# A nanobody against a Pseudomonas phage tail assembly chaperone-like protein

The target, a phage tail assembly chaperone-like domain-containing protein from Pseudomonas: MPYVQRTESGRIFGQFANLQPGFAEEWIEEGSPELSPIDPDQLALAERVWRDGELVAVMWLRERHRDQLEIEAPTTLTGEQFKELLVYMQALRDWPQSPDFPASQHRPISPTWLAGQIE

The starting nanobody (VHH): QVQLVESGGGLVQPGGSLRLSCAASGIDIIILLAGWYRQAPGKQRELVARSGLFSPPEYADSVKGRFTISRDNDKSTVYLQMNSLKPEDTAVYYCNIVSMSRLTYEISESWGQGTQVTVSS

Folding the sequences together gives this model.
Amino acid sequence: MPYVQRTESGRIFGQFANLQPGFAEEWIEEGSPELSPIDPDQLALAERVWRDGELVAVMWLRERHRDQLEIEAPTTLTGEQFKELLVYMQALRDWPQSPDFPASQHRPISPTWLAGQIE
Amino acid sequence: QVQLVESGGGLVQPGGSLRLSCAASGIDIIILLAGWYRQAPGKQRELVARSGLFSPPEYADSVKGRFTISRDNDKSTVYLQMNSLKPEDTAVYYCNIVSMSRLTYEISESWGQGTQVTVSS
Repeated sequence: MPYVQRTESGRIFGQFANLQPGFAEEWIEEGSPELSPIDPDQLALAERVWRDGELVAVMWLRERHRDQLEIEAPTTLTGEQFKELLVYMQALRDWPQSPDFPASQHRPISPTWLAGQIE
Repeated sequence: QVQLVESGGGLVQPGGSLRLSCAASGIDIIILLAGWYRQAPGKQRELVARSGLFSPPEYADSVKGRFTISRDNDKSTVYLQMNSLKPEDTAVYYCNIVSMSRLTYEISESWGQGTQVTVSS
């Protein structure tokens, strides 16, 4: 049940549940063709931003593991976990070239142990 | 929210140069995407230059070879070097940043207030 904001060309770029005085006062019926689809270029941009954020969030784990190896210290990740991390990071780098890109439901899947390391 | 302050705009003759700066205020952020947009009177806002972390910069065809986007991560600042300026480049230029908190990993988008660039013919 959105109130919408249009560009000068008439394309919808903002949707709101409530009337926004001065910029989103036009109501459009839910299910209208004008409310779908989302701009494909904006979907692709959002997926690249997500991918970049994921890479940054896990990059320090790779650097820590390599530092630990360089100084011959015990590593926090196992060798198998490190391999899984590198595979995940490569899948992230390749995400924009995937035939499933930019469908977010098909994003590379992180290793299950990873969430515990970021928190 | 990250606050953005643009500077570096002004009046310049055709063929001149300007360097726009966009300083992001905020502690412990990572700039994931930085962009410069412009809007001339009576026209829609258009993308000028955009830079992600792990991809080459993108430029509007009208500015390729003349404009360069860059960043200084230590200062959380994004720049637009504008060379060989033309009257058609006259517009208000806006900085747009998508950033991630190092503390919470939340992603947010911020826009600057705009800085006027005028190229007099």

The site is mainly a helical stretch of the target, from Leu45 to Met59. The binder's CDR1 lays Ile30, Leu32 and Leu33 along it, CDR2 adds Arg50, Leu53 and Phe54, and CDR3 supplies Met100 and Tyr105, the latter also reaching Ile118 in a target loop. Numbering runs sequentially along each chain and follows no antibody scheme.

All structures and binding changes here are computed rather than measured, reflecting how a structure prediction model rates each mutant's interface. Every swap is made in the binder, starting from the best design so far, called the template.

## The CDR loops along the helix

The first mutant, Ile30Leu/Leu33Ile, has weaker predicted binding. In the template, Ile30 rests on target Val56, and Leu33 on target Leu45 and Val49. Both swaps keep size and hydrophobicity but move a branch point, and the mutant cannot be placed reliably. Shape may therefore matter here, though neither swap can be blamed alone.

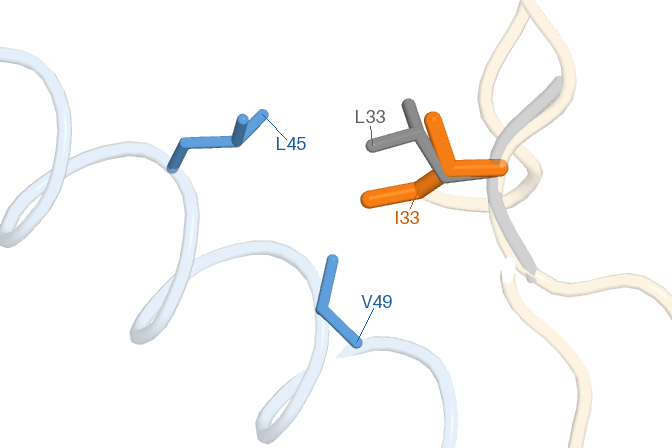
Leu33Ile laid onto the template's pose near target Leu45 and Val49, with the old side chain gray, the new one orange and target residues blue. Each close-up shows one of several predicted models, with close polar atoms joined by dashes; a bond that most other predictions lack is treated as absent in the text.

Leu33Tyr leaves predicted affinity about the same. The tyrosine keeps target Leu45 and Val49 and also reaches Arg48. As the pose shifts, CDR2 gains hydrogen bonds to target Arg48, Arg51 and Asp52, but binder Leu32 and Leu53 lose their packing against target Val49 and Asp52, respectively. Gains and losses may cancel, and the template stays.

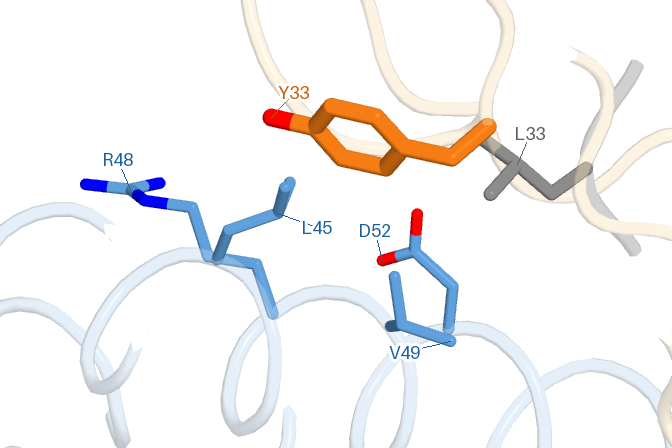
Leu33Tyr with target Leu45, Arg48, Val49 and Asp52.

With Phe54Lys/Met100Ser, the modelled interaction gets weaker. The template's Phe54 lies against target Asp52, Leu55, Val56 and Met59, while its Met100 covers target Gly53 and Val56. No dependable pose emerges for the mutant. A charged lysine and a small polar serine are probably poor cover for this largely nonpolar surface, but their effects cannot be separated.

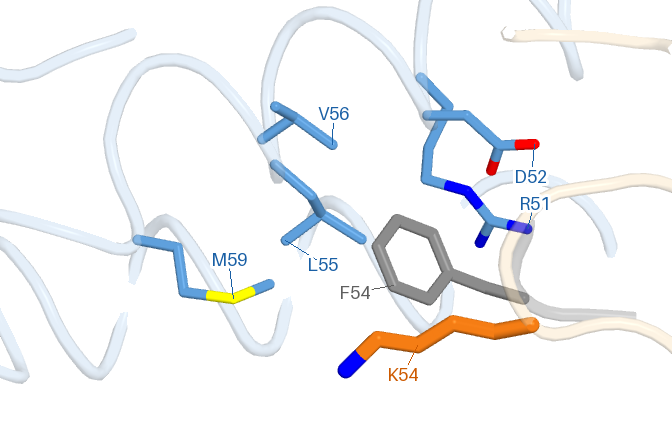
Phe54Lys laid onto the template's pose, with target Arg51, Asp52, Leu55, Val56 and Met59.

Ile30Thr/Val98Ile makes little difference to predicted binding. Despite a shift in pose, Thr30 meets target Val56 as isoleucine does, perhaps because both branch at the beta carbon. In CDR3, Ile98 only grazes target Val49, like the valine it replaces. Neither swap is kept.

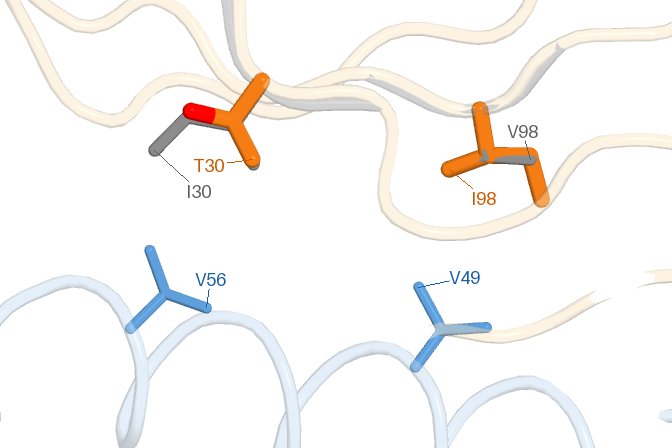
Ile30Thr/Val98Ile with target Val49 and Val56, the old binder laid onto the new pose.

## CDR3 by the target loop, CDR2 on the helix

Tyr105Arg raises predicted affinity and becomes the template. The tyrosine touches target Ala57 and Ile118, whereas the arginine, in a shifted pose, keeps only Ile118. A positive charge could suit the neighbouring Glu119 at the target's C-terminus, but the packing changes alone do not explain the gain.

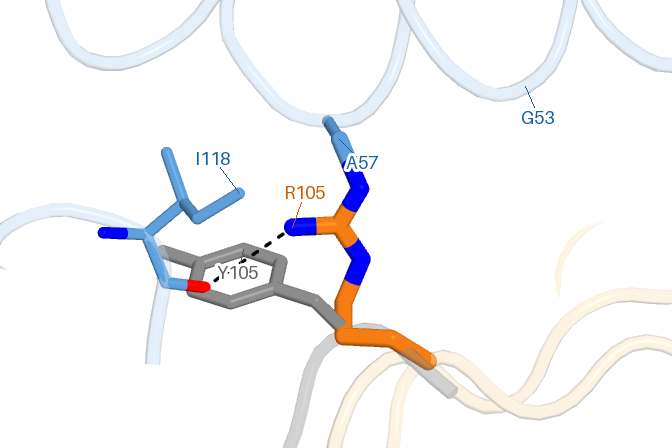
Tyr105Arg with target Gly53, Ala57 and Ile118.

Phe54Ile makes predicted binding much weaker. It removes the ring that spans target Asp52, Leu55, Val56 and Met59, and the binder's placement becomes uncertain. This single swap is informative because isoleucine is also hydrophobic: the patch seems to need the breadth or flatness of phenylalanine as well.

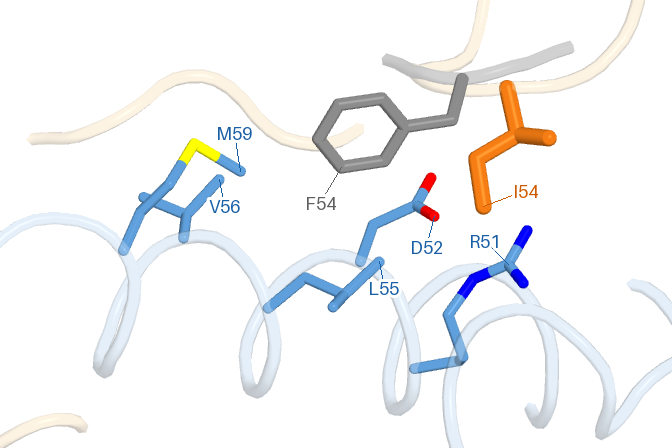
Phe54Ile laid onto the template's pose, with target Arg51, Asp52, Leu55, Val56 and Met59.

After Ile107Asp, the modelled interaction is essentially unchanged. Neither side chain makes lasting contact with the target from this CDR3 position, which probably explains why such a sharp change in chemistry is tolerated. The template keeps isoleucine.

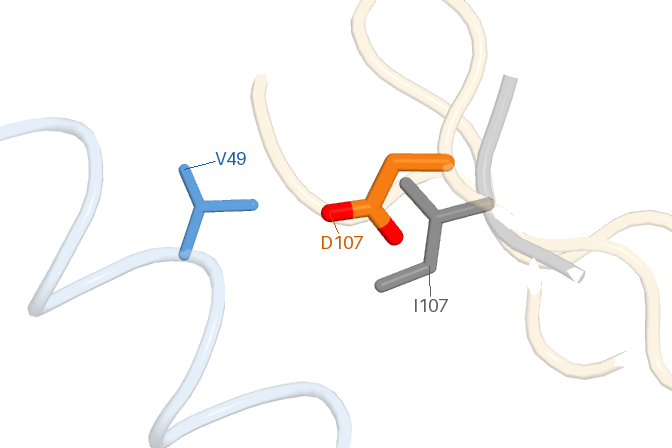
Ile107Asp with target Val49.

With Arg50Asp/Gly52Asn, predicted affinity falls steeply. In the template, Arg50 leans on target Leu45 and Gly52 just brushes target Asp52; the mutant has no trustworthy pose. Aspartate shortens the side chain and reverses its charge, while asparagine adds bulk where glycine may leave room or allow the loop to turn. Either could be responsible.

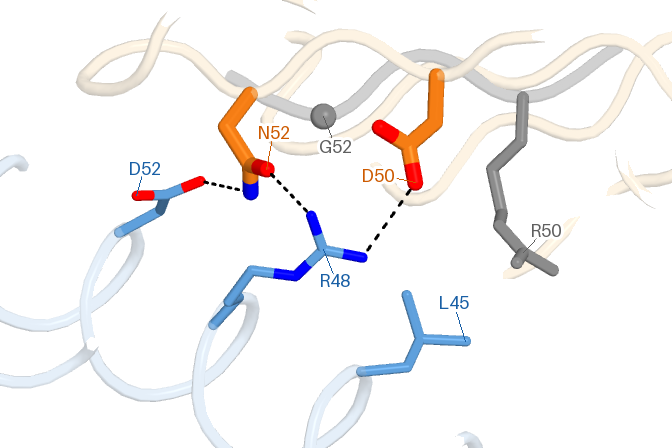
Arg50Asp/Gly52Asn with target Leu45, Arg48 and Asp52.

Ile107Pro holds predicted binding about level. Like isoleucine, proline has no persistent partner on the target. The pose shifts and binder framework residue Arg45 meets target Phe23, but this brings no evident benefit, and the swap is not carried forward.

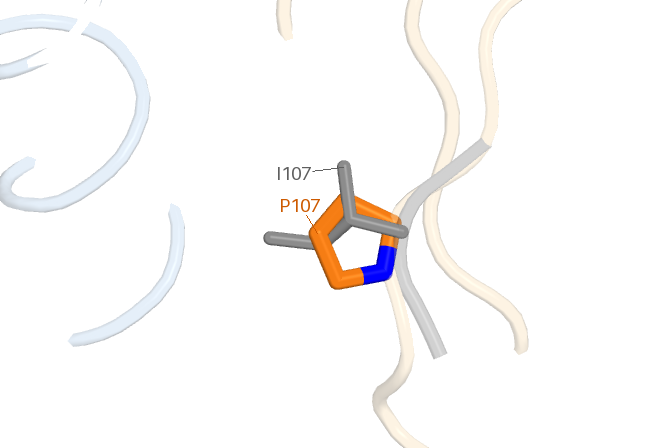
Ile107Pro, the old binder laid onto the new pose, with no target residue near enough to draw.

Leu32Tyr/Arg105Leu weakens the modelled interaction. The template's Leu32 sits on target Val49 and Gly53, and its Arg105 on target Ile118. Tyrosine may be too bulky so close to the helix, and leucine gives up the charge at 105. Without a reliable mutant pose, both explanations remain guesses.

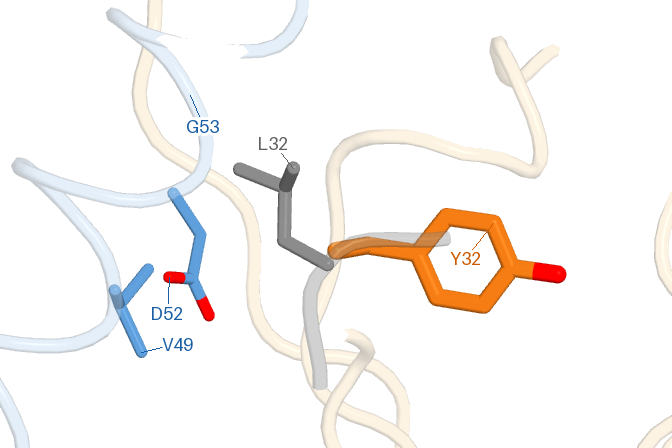
Leu32Tyr laid onto the template's pose, with target Val49, Asp52 and Gly53.

For Phe54Val/Arg105Gly, predicted binding is far weaker. Valine offers much less surface to the target patch around Leu55 and Met59, glycine has no side chain for target Ile118, and no convincing pose results. Given Phe54Ile, losing the ring could be enough, although the glycine may contribute.

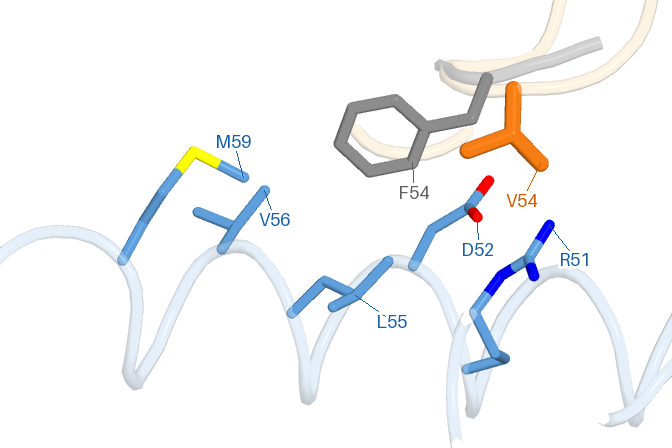
Phe54Val laid onto the template's pose, with target Arg51, Asp52, Leu55, Val56 and Met59.

Arg105His leaves predicted affinity roughly where it is. The pose shifts, and histidine touches target Ala57 and Ile118, just as the original tyrosine does. Since histidine is mostly neutral, neither a full positive charge nor leaving Ala57 easily explains arginine's advantage over tyrosine. Arg105 stays in the template.

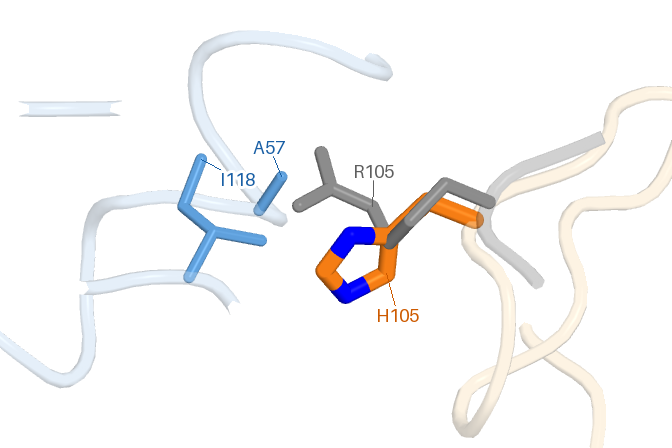
Arg105His with target Ala57 and Ile118, the old binder laid onto the new pose.

## CDR2 around target Asp52

With Arg50Ser/Leu53Glu, the modelled interaction gets much weaker. The template's Leu53 lies against target Asp52 and hydrogen-bonds to it through the backbone, while its Arg50 meets target Leu45. Glutamate might be repelled by Asp52, and serine may fall short of Leu45. The mutant's placement is too uncertain to tell.

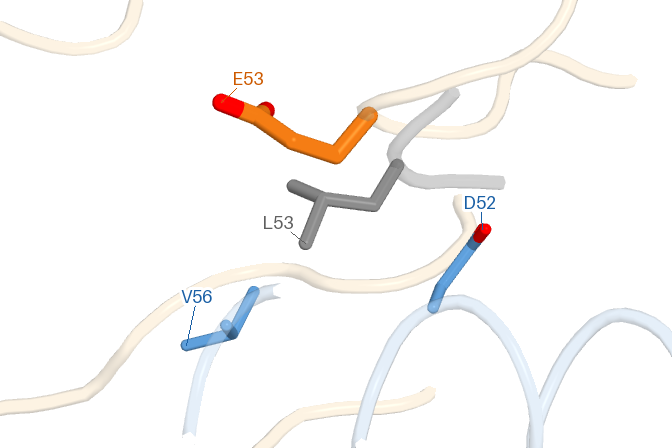
Leu53Glu with target Asp52 and Val56.

Leu53Glu/Phe54Leu lowers predicted affinity sharply. It puts an acid near target Asp52 and removes the ring from target Leu55, Val56 and Met59, again leaving no settled pose. Glutamate is common to this mutant and the previous one, but each also changes another contact residue, so its own cost is unknown.

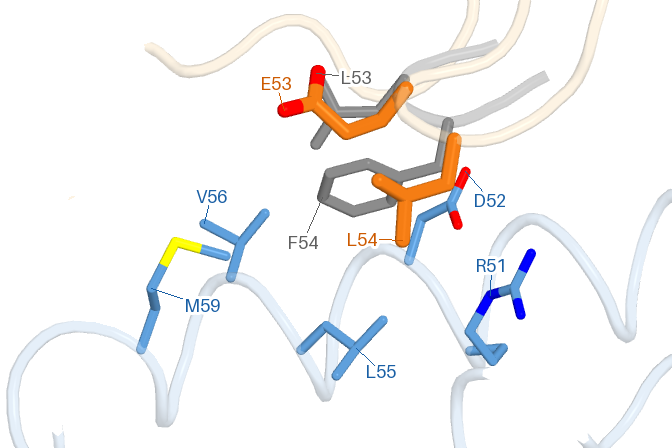
Leu53Glu/Phe54Leu with target Arg51, Asp52, Leu55, Val56 and Met59.

## The helix from Leu45 to Val56 and its margins

Leu33Ile/Val98Tyr makes predicted binding much stronger and becomes the template. Where Val98 only skims target Val49, Tyr98 packs against both Leu45 and Val49. Ile33 retains those same target residues and adds Arg48. Elsewhere, binder Ser55 and the Phe54 backbone gain hydrogen bonds to target Arg51, and binder Ile107 reaches target Val49. Binder Leu32 loses its packing with target Val49, and Leu53 with target Asp52.

The tyrosine plausibly fills space over a hydrophobic patch that valine and isoleucine leave open. Still, neither swap is tested alone, so the credit belongs to the pair.

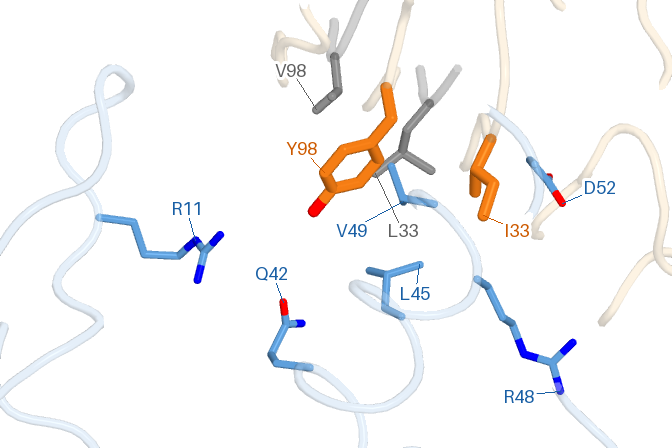
Leu33Ile/Val98Tyr with target Arg11, Gln42, Leu45, Arg48, Val49 and Asp52.

Glu58Asp/Ser101Gly has no appreciable effect on predicted affinity. These CDR2 and CDR3 positions have no consistent contact with the target before or after, so trimming them presumably costs the interface little. The template is unchanged.

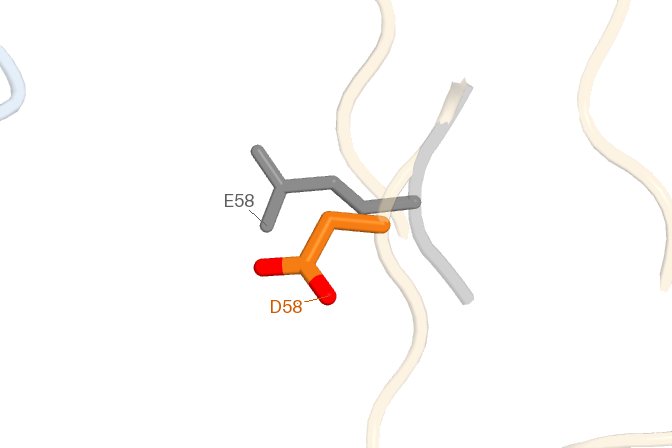
Glu58Asp, with no target residue near enough to draw.

With Leu32Phe, the modelled interaction becomes far weaker. Leucine touches target Asp52 and Gly53, and phenylalanine adds Val49 and Val56. However, the hydrogen bonds from the binder's Leu53 backbone to target Asp52 and from its Ser55 to target Arg51 disappear. The larger ring may nudge CDR2 out of position, so that extra contact in one loop comes at the expense of another.

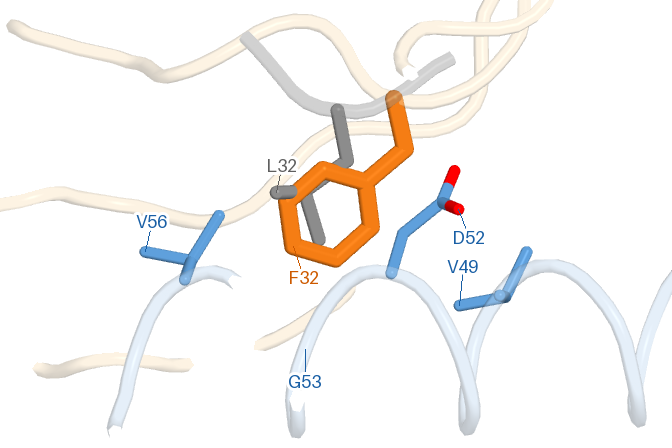
Leu32Phe with target Val49, Asp52, Gly53 and Val56.

For Leu53Asp/Leu103Gly, predicted affinity rises, and both swaps are kept. Asp53 makes only glancing contact with target Asp52, without leucine's backbone hydrogen bond, and position 103 has no stable target contact in either form. Meanwhile, binder Leu32 gains target Val56, and binder Ile33 gains target Asp52.

The smaller side chains may let CDR1 settle closer, but the contacts do not show which swap matters. The result also cautions against blaming the Leu53Glu mutants on charge alone, since an acid is accepted here.

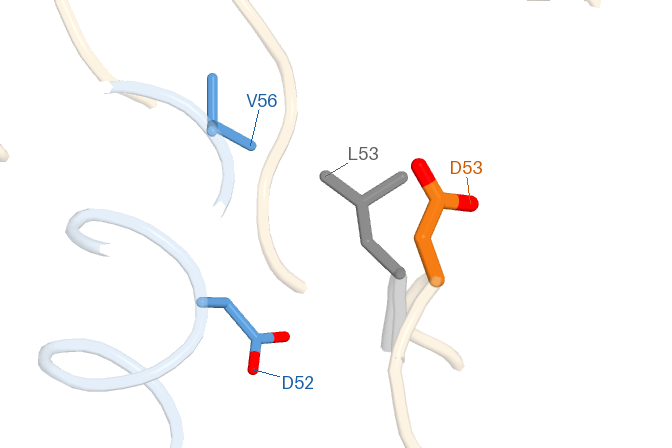
Leu53Asp with target Asp52 and Val56.

## The whole interface

The best design is Leu33Ile/Leu53Asp/Val98Tyr/Leu103Gly/Tyr105Arg, with a confidently modelled interface and much stronger predicted binding than the starting nanobody.

Its sequence: QVQLVESGGGLVQPGGSLRLSCAASGIDIIILIAGWYRQAPGKQRELVARSGDFSPPEYADSVKGRFTISRDNDKSTVYLQMNSLKPEDTAVYYCNIYSMSRGTREISESWGQGTQVTVSS

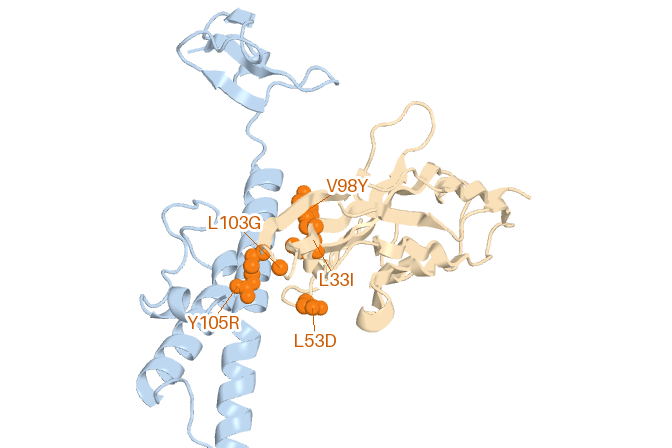
The final complex, with the target pale blue, the binder pale orange and side chains that differ from the start as orange spheres.

The predictions favor hydrophobic cover along the target helix. Binder Ile33 and Tyr98 together cover target Leu45 and Val49, flanked by binder Arg50 and Ile107. Binder Phe54 supplies a broad aromatic ring for target Leu55, Val56 and Met59, and binder Ile30, Leu32 and Met100 gather around that same Val56.

Polar contacts complete the modelled interface. Binder Ser55 hydrogen-bonds to target Arg48 and Arg51, and the Phe54 backbone also bonds to Arg51. Binder Arg105 lies on target Ile118 and bonds to the backbone of target Glu119, although histidine does about as well in an earlier template.

The clearest things to avoid, according to the predictions, are a smaller aliphatic residue at binder position 54 and an aromatic one at 32. Replacing binder Arg50, Gly52 or Met100 also looks risky, though only paired swaps suggest it. Positions 58, 101 and 107 tolerate the swaps tried while out of contact with the target, but gain nothing from them. Added bulk is favored where it covers open hydrophobic surface and preserves CDR2's hydrogen bonds to target Arg51.